The starting design is an 82-residue, three-helix minibinder set against a pentatricopeptide repeat-containing protein from Lamiales. All structures and binding effects described here are computed, not measured, and may be mistaken.

Target sequence: MTNRCKALMKQIICFSAENKSLSLKLAAWVKSTSPRRTDWLSVLKELERLNHPLYFEVAEHAFTEESFEANIRDYTKIIHCYSKENRLREAENALTAMKNRGFVCDQVTLTALIHMYSKAGNLKLRGRYI

Starting design: SNEELFMSILESLDKAADKSPELYEKFMRTLETYYGVKLAILDEAEEEEEEDEEEYERKMARVERKFAAAFKKFEAELAALQ

Folding the sequences together gives this model.
Amino acid sequence: MTNRCKALMKQIICFSAENKSLSLKLAAWVKSTSPRRTDWLSVLKELERLNHPLYFEVAEHAFTEESFEANIRDYTKIIHCYSKENRLREAENALTAMKNRGFVCDQVTLTALIHMYSKAGNLKLRGRYI
Amino acid sequence: SNEELFMSILESLDKAADKSPELYEKFMRTLETYYGVKLAILDEAEEEEEEDEEEYERKMARVERKFAAAFKKFEAELAALQ
């Protein structure tokens, strides 16, 4: 992990919910370091390893950055993470964002959605459109 | 298309839930098994970012073919229940 990624990880770990939005800190870090895709992947991988509660806010910010260049595998990953937390609405929003980017829904993404809908209980499965 | 496959899986799961809880649970375990394999392939690719993209696609296509065969078997078993 590079020093600039280590510095951001320190800020995230020390972040207080009583402070201002993490997005301001992320924007400042982006401006000062001009991170590459690999920098984002490093930070996200570490947050996932730690099961850190701010993983989703950081991931969502990364998706807004052109330097991240989100691909279909990135969408699959975040949809899986939302599914693991039973966050159906957020997983569906990520799917919509994926389709708006012109990515074709692949079998990995579809399997993740089936798994998540199934865990959500007795929802009528056919009523859930992609 | 993948959307058509998705709707077919959902329809068959709904039918199995009504007709055979055992068959439903068997296929749900199959779904979870293949989902786990796909995630492992994804995690491996993330660790080897400089690795062959063709290798990733080949591994994923193999798993997708195996899943398709499992789904076809599930549909046949479901149809046999009348």
């Amino acid at each position: 992990m590079t020093n600039r990624c280590k510095a951001l990880m320190k800020q995230i770990i020390c972040f207080s919910a009583e402070n201002k939005s993490l997005s301001l800190k992320l924007a400042a870090w982006v401006k000062s370091t001009s991170p590459r895709r690999t920098d984002w992947l490093s930070v996200l991988k570490e947050l996932e390893r730690l099961n850190h509660p701010l993983y989703f806010e950081v991931a969502e910010h990364a998706f807004t950055e052109e330097s991240f260049e989100a691909n279909i595998r990135d969408y699959t990953k975040i949809i899986h993470c939302y599914s693991k937390e039973n966050r159906l609405r957020e997983a569906e929003n990520a799917l919509t964002a994926m389709k708006n980017r012109g990515f074709v829904c692949d079998q990995v993404t579809l399997t993740a959605l089936i798994h998540m809908y199934s865990k959500a209980g007795n929802l009528k499965l056919r009523g859930r459109y992609i | 298309s993948n959307e058509e496959l998705f709707m077919s899986i959902l329809e068959s799961l709904d039918k199995a839930a009504d007709k055979s809880p055992e068959l439903y649970e068997k296929f749900m375990r199959t779904l979870e098994t293949y989902y786990g394999v796909k995630l492992a392939i994804l995690d491996e690719a993330e660790e080897e970012e400089e690795e062959d993209e063709e290798e990733y696609e080949r591994k994923m296509a193999r798993v997708e073919r195996k899943f398709a065969a499992a789904f076809k078997k599930f549909e046949a078993e479901l149809a046999a229940l009348q």

The binder's first helix lays Phe6 against target Leu110 and Ile114, while its Asp14 forms a salt bridge with target Arg126. Its second helix runs past target Thr111, His115, His80 and Lys77, and its third reaches target Arg73 and Gln107. Every mutation below is in the binder.

## Mutant 1

Problem: Asp14 in helix 1 pairs with target Arg126, while Glu3, Glu11 and Ala45 only graze the target. How does a mutant with E3N, E11N, D14P and A45F compare with the start in predicted binding?

Solution: It falls behind, and no reliable pose emerges. Proline cannot keep the salt bridge and may disrupt the helix, but any of the four mutations could contribute.

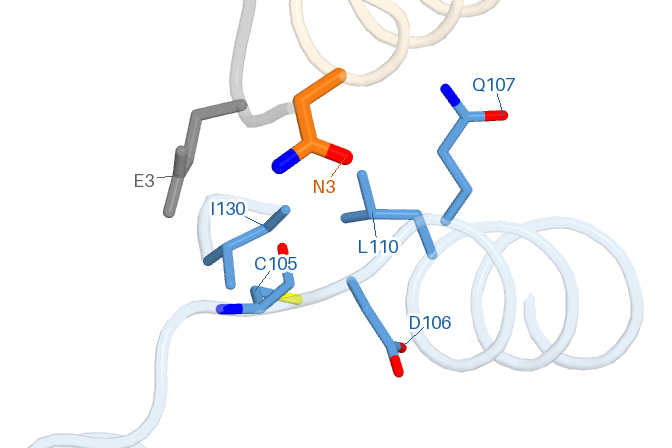
E3N, laid onto the earlier pose near target Cys105, Leu110 and Ile130, with the old side chain gray, the new one orange and target residues blue. These views use one predicted model apiece and draw its polar contacts as dashes; the text goes by what most predictions agree on, which may be fewer bonds.

## Mutant 2

Problem: In helix 2, Asp43 pairs with target Lys77 and Ala45 brushes target Arg73. Would you expect D43W and A45Y to destabilise the complex?

Solution: No, predicted stability stays about the same. Trp43 rests on target Lys77 and Tyr45 on target Arg73, so aromatic packing may offset the lost salt bridge. Neither mutation is kept.

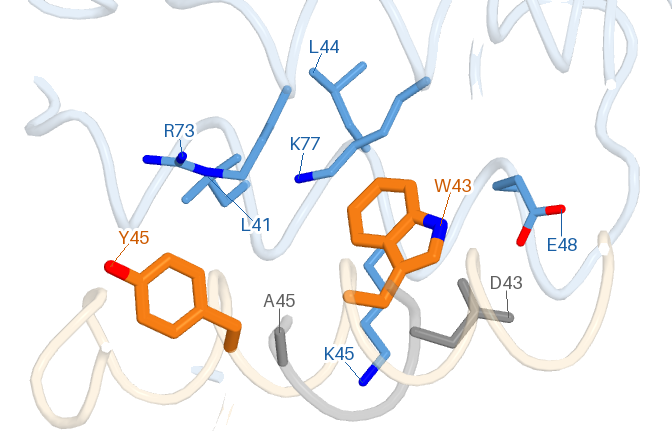
D43W and A45Y near target Arg73 and Lys77.

## Mutant 3

Problem: Asn2 hydrogen-bonds to the backbone of target Cys105 and touches target Asp106 and Leu110. Might N2H make a weaker binder?

Solution: Not weaker, just about equivalent in the prediction. His2 retains only the contact with target Asp106, suggesting that the hydrogen bond matters little here. Asn2 stays.

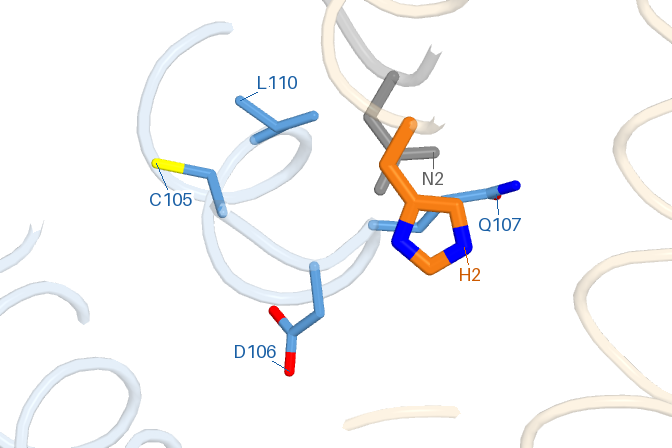
N2H near target Cys105, Asp106 and Leu110.

## Mutant 4

Problem: Leu10 lies against target Arg126, the salt-bridge partner of binder Asp14. Are L10W and D14Y a good or a bad idea for binding?

Solution: Neither, as predicted binding holds steady. Trp10 spreads over target Ile114, Tyr117, Leu123 and Arg126, while Tyr14 hardly reaches the target. The larger ring at position 10 may compensate for the missing salt bridge. The pair is not adopted.

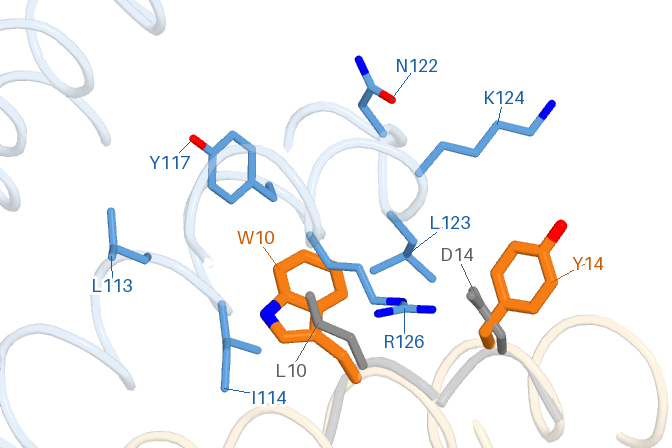
L10W and D14Y near target Ile114, Tyr117, Leu123 and Arg126.

## Mutant 5

Problem: Lys38 in helix 2 rests on target Val108 and hydrogen-bonds to target Thr111. If K38R is introduced, is binding predicted to drop?

Solution: No, it is predicted to stay level. Arg38 still touches target Val108 and hydrogen-bonds to target Gln107 instead. Another long, positive side chain seems to serve equally well, and Lys38 remains.

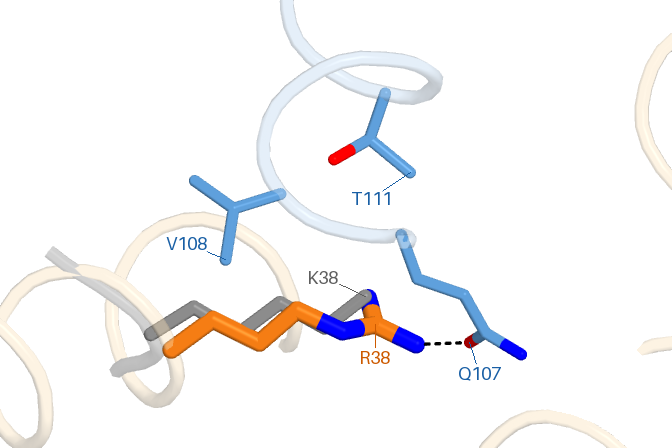
K38R near target Gln107, Val108 and Thr111.

## Mutant 6

Problem: Asp14 pairs with target Arg126, and Tyr56 in helix 3 leans on target Arg73. Do D14E and Y56F sacrifice binding strength?

Solution: Yes, predicted strength falls, and the binder cannot be placed with confidence. Both mutations are conservative, and without a dependable pose the cause is unclear. The starting design is still the best so far.

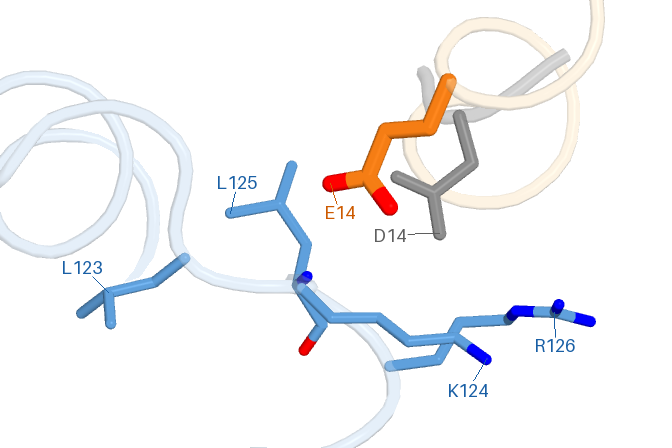
D14E, laid onto the earlier pose near target Lys124, Leu125 and Arg126.

## Mutant 7

Problem: Ala68 in helix 3 makes no lasting contact with the target. How does A68Q stack up against the best design so far?

Solution: It comes out ahead in predicted binding and is carried forward. Gln68 has no lasting contact either. Elsewhere, binder Phe6 gains target Leu113 and binder Leu31 gains target His115, while other contacts disappear. These changes do not clearly explain the improvement.

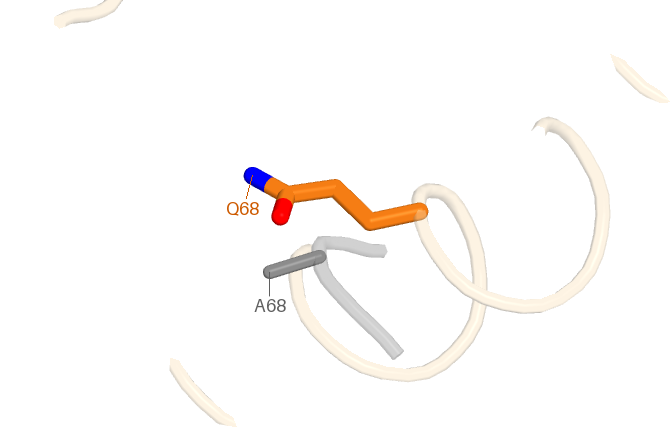
A68Q, with no target residue close enough to be drawn.

## Mutant 8

Problem: Glu3 touches target Ile130, Met28 touches target Ser118, and Glu46 skims target Arg73 and Lys77. Tyr35 hydrogen-bonds to target His80 and lies against target Thr111, Ala112 and His115. Would you expect E3W, M28Y, Y35K and E46N to destabilise the complex?

Solution: No, the complex is predicted to be far more stable, and all four are kept. The binder shifts position. Tyr28 packs against target Ile114 and hydrogen-bonds to target His115, Lys35 lies along target Val108 and Thr111, and Asn46 meets target Leu41. Trp3 only grazes target Ile130. The new seating may fit better, but no single mutation can take the credit.

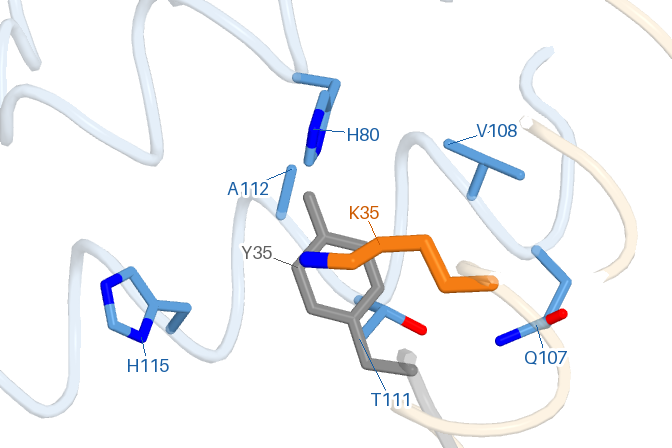
Y35K near target His80, Val108, Thr111 and His115.

## Mutant 9

Problem: Trp3, near the start of helix 1, makes only glancing contact with target Ile130. Might W3E weaken binding?

Solution: It is predicted to strengthen it, so the restored Glu3 joins the best design so far. It sits loosely by target Lys99 and Tyr129, while binder Met7, Leu13 and Asp14 gain contacts with target Ile130, Leu125 and Lys124 respectively. An acid probably suits this exposed spot near a lysine better than a bulky ring does.

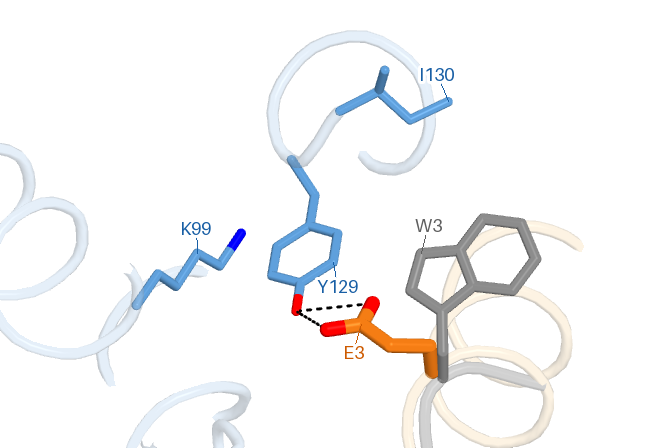
W3E near target Lys99, Tyr129 and Ile130.

## Mutant 10

Problem: Phe6 now nestles against target Cys105, Asp106, Gln107 and Leu110, and Leu39 against target His80 and Val108. Are F6Y and L39R a good or a bad idea for binding?

Solution: A bad idea, since predicted binding drops sharply, and both are discarded. The binder moves, taking Tyr6 over to target Ile114, Tyr129 and Ile130, with a hydrogen bond to the backbone of target Arg126. Arg39 keeps target His80 but loses Val108. Either site may tolerate added polarity poorly.

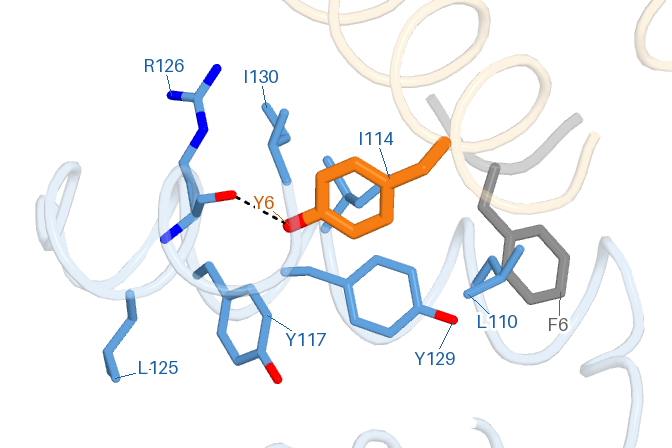
F6Y near target Ile114, Arg126, Tyr129 and Ile130, with the old binder laid onto the new pose.

## Mutant 11

Problem: Glu3 is just within reach of target Lys99 and Tyr129, and Leu5 has no persistent target contact. If E3D and L5F are introduced, is binding predicted to drop?

Solution: No, it is predicted to rise, and both are carried forward. Asp3 hydrogen-bonds to target Tyr129, while Phe5 stays off the interface. The shorter acid may be better placed for that bond, though an indirect effect of Phe5 cannot be excluded.

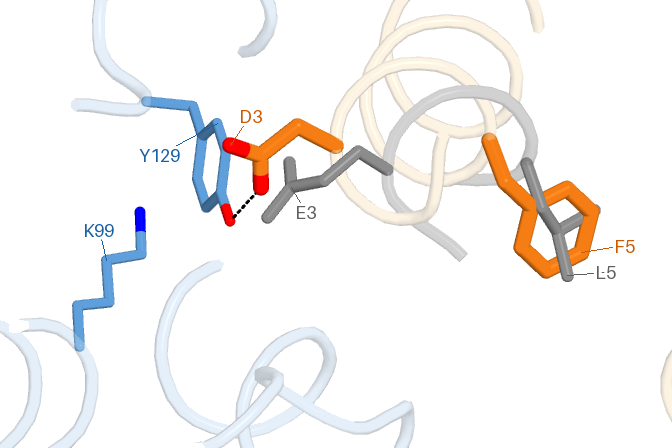
E3D and L5F, with target Lys99 and Tyr129.

## Mutant 12

Problem: Leu42 in helix 2 sits against target Arg73, Thr76 and Lys77. Does L42S sacrifice binding strength?

Solution: Yes, the predicted loss is large, so Leu42 stays. Ser42 scarcely reaches target Arg73, the binder slips, and binder Asp3 loses its bond to target Tyr129. Leucine probably fills the space among the carbon-rich parts of these target side chains, which serine is too small to do.

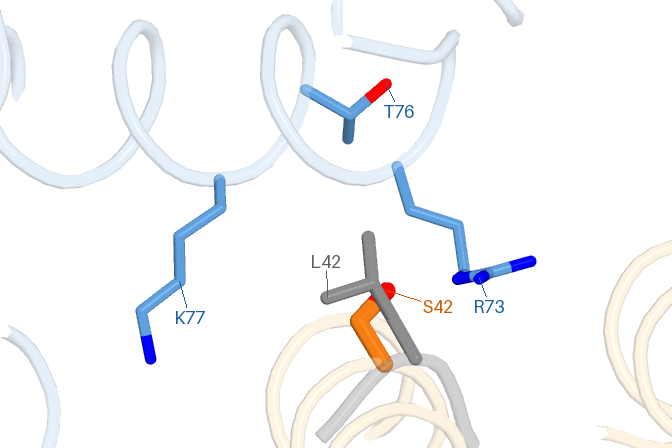
L42S near target Arg73, Thr76 and Lys77.

## Mutant 13

Problem: Leu10 is now surrounded by target Leu110, Ile114, Leu125, Arg126 and Tyr129, and Tyr56 rests on target Arg73. How does a mutant with L10T and Y56D stack up against the best design so far?

Solution: It trails far behind in predicted binding and is set aside. The pose changes, with Thr10 only brushing target Ile114 and Arg126, and Asp56 brushing target Arg73. Both mutations remove packing bulk, so either or both may be responsible.

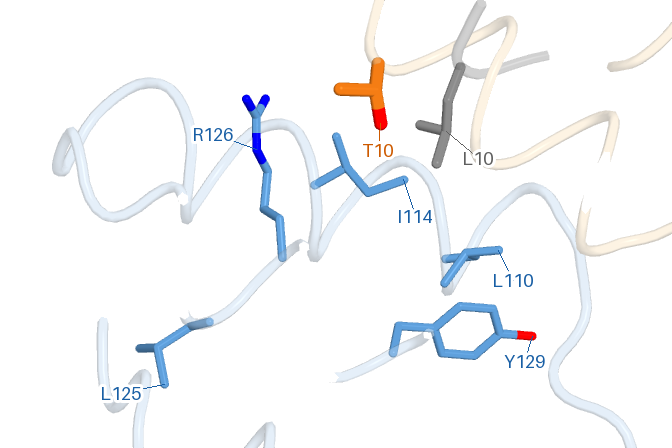
L10T near target Leu110, Ile114, Leu125, Arg126 and Tyr129.

## Mutant 14

Problem: Lys38 now hydrogen-bonds to target Gln107 and lies on target Val108. Would you expect K38E to destabilise the complex?

Solution: Yes, it is predicted to be much less stable, and Lys38 is retained. Glu38 still touches target Val108, but hydrogen-bonds to target Thr111 as the binder shifts. Since arginine was tolerated in the starting design, length or positive charge may matter, although no salt bridge is involved.

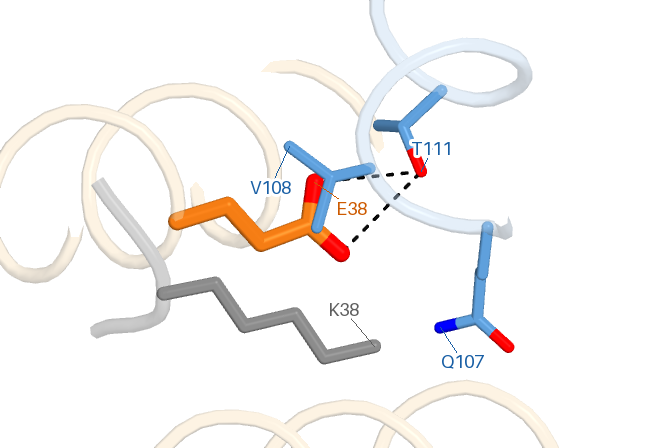
K38E near target Gln107, Val108 and Thr111.

## Mutant 15

Problem: Leu42 packs against target Arg73, Thr76 and Lys77. Might L42A make a weaker binder?

Solution: Yes, a far weaker one in the prediction, and it is not kept. Ala42 holds only target Arg73, and the binder is displaced. Nonpolar alanine fares much like polar serine, which points to lost size as the problem.

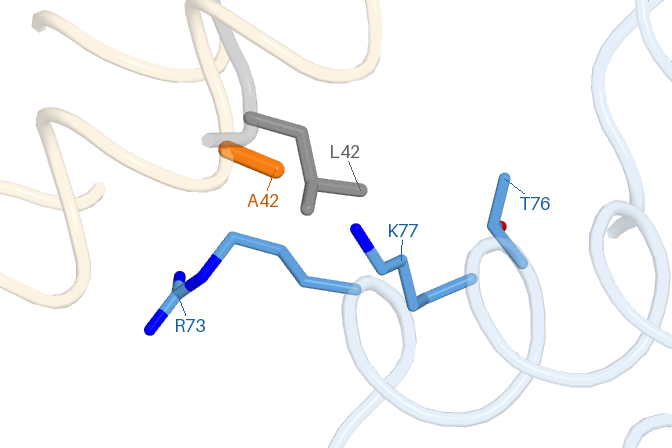
L42A near target Arg73, Thr76 and Lys77.

## Mutant 16

Problem: Phe6 sits against target Cys105, Asp106, Gln107 and Leu110, and Tyr56 against target Arg73. Are F6R and Y56Q a good or a bad idea for binding?

Solution: A bad idea, as predicted binding falls, and neither is adopted. In a shifted pose, Arg6 touches target Ile114 and hydrogen-bonds to the backbone of target Arg128, while Gln56 has no steady partner. Losing either aromatic ring could account for the drop.

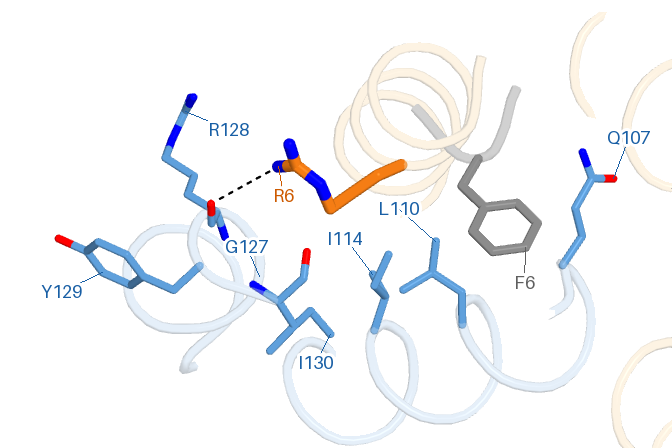
F6R near target Leu110, Ile114 and Arg128.

## The best design

Mutant 11 is the best overall, with a confidently modelled interface and far better predicted binding than the start. It carries E3D, L5F, M28Y, Y35K, E46N and A68Q.

Final design: SNDEFFMSILESLDKAADKSPELYEKFYRTLETYKGVKLAILDEANEEEEEDEEEYERKMARVERKFQAAFKKFEAELAALQ

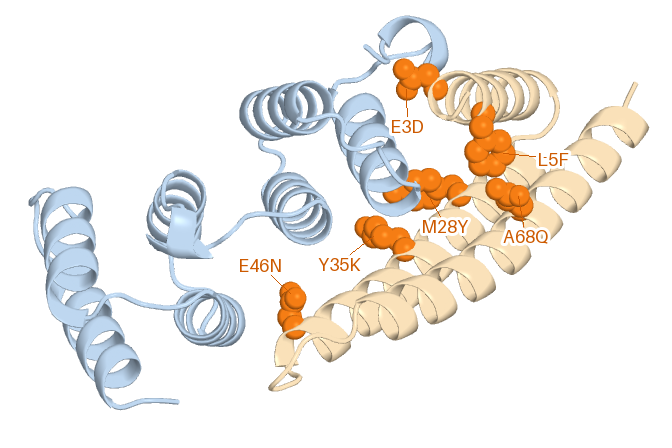
The final complex, with the target pale blue, the binder pale orange and side chains that differ from the start as orange spheres.

## What the target wants

The predictions favor a leucine-sized nonpolar side chain at binder position 42, against target Arg73, Thr76 and Lys77. They also favor a long, positive side chain at position 38, beside target Gln107 and Val108, and an acid rather than tryptophan at position 3, near target Tyr129.

The best model also packs binder Phe6 and Leu10 around target Leu110, Leu39 on target His80 and Val108, and Tyr56 on target Arg73. Nonpolar or aromatic bulk seems preferred at these positions, though none was changed alone. Binder Tyr28, Lys35 and Asn46 are favored as a group. Salt bridges from binder Glu11, Asp43, Glu47, Glu51 and Glu53 complement the target's arginines and lysines.

The predictions argue most clearly against shrinking Leu42 or making position 38 acidic, and more tentatively against making positions 6, 10, 39 and 56 more polar.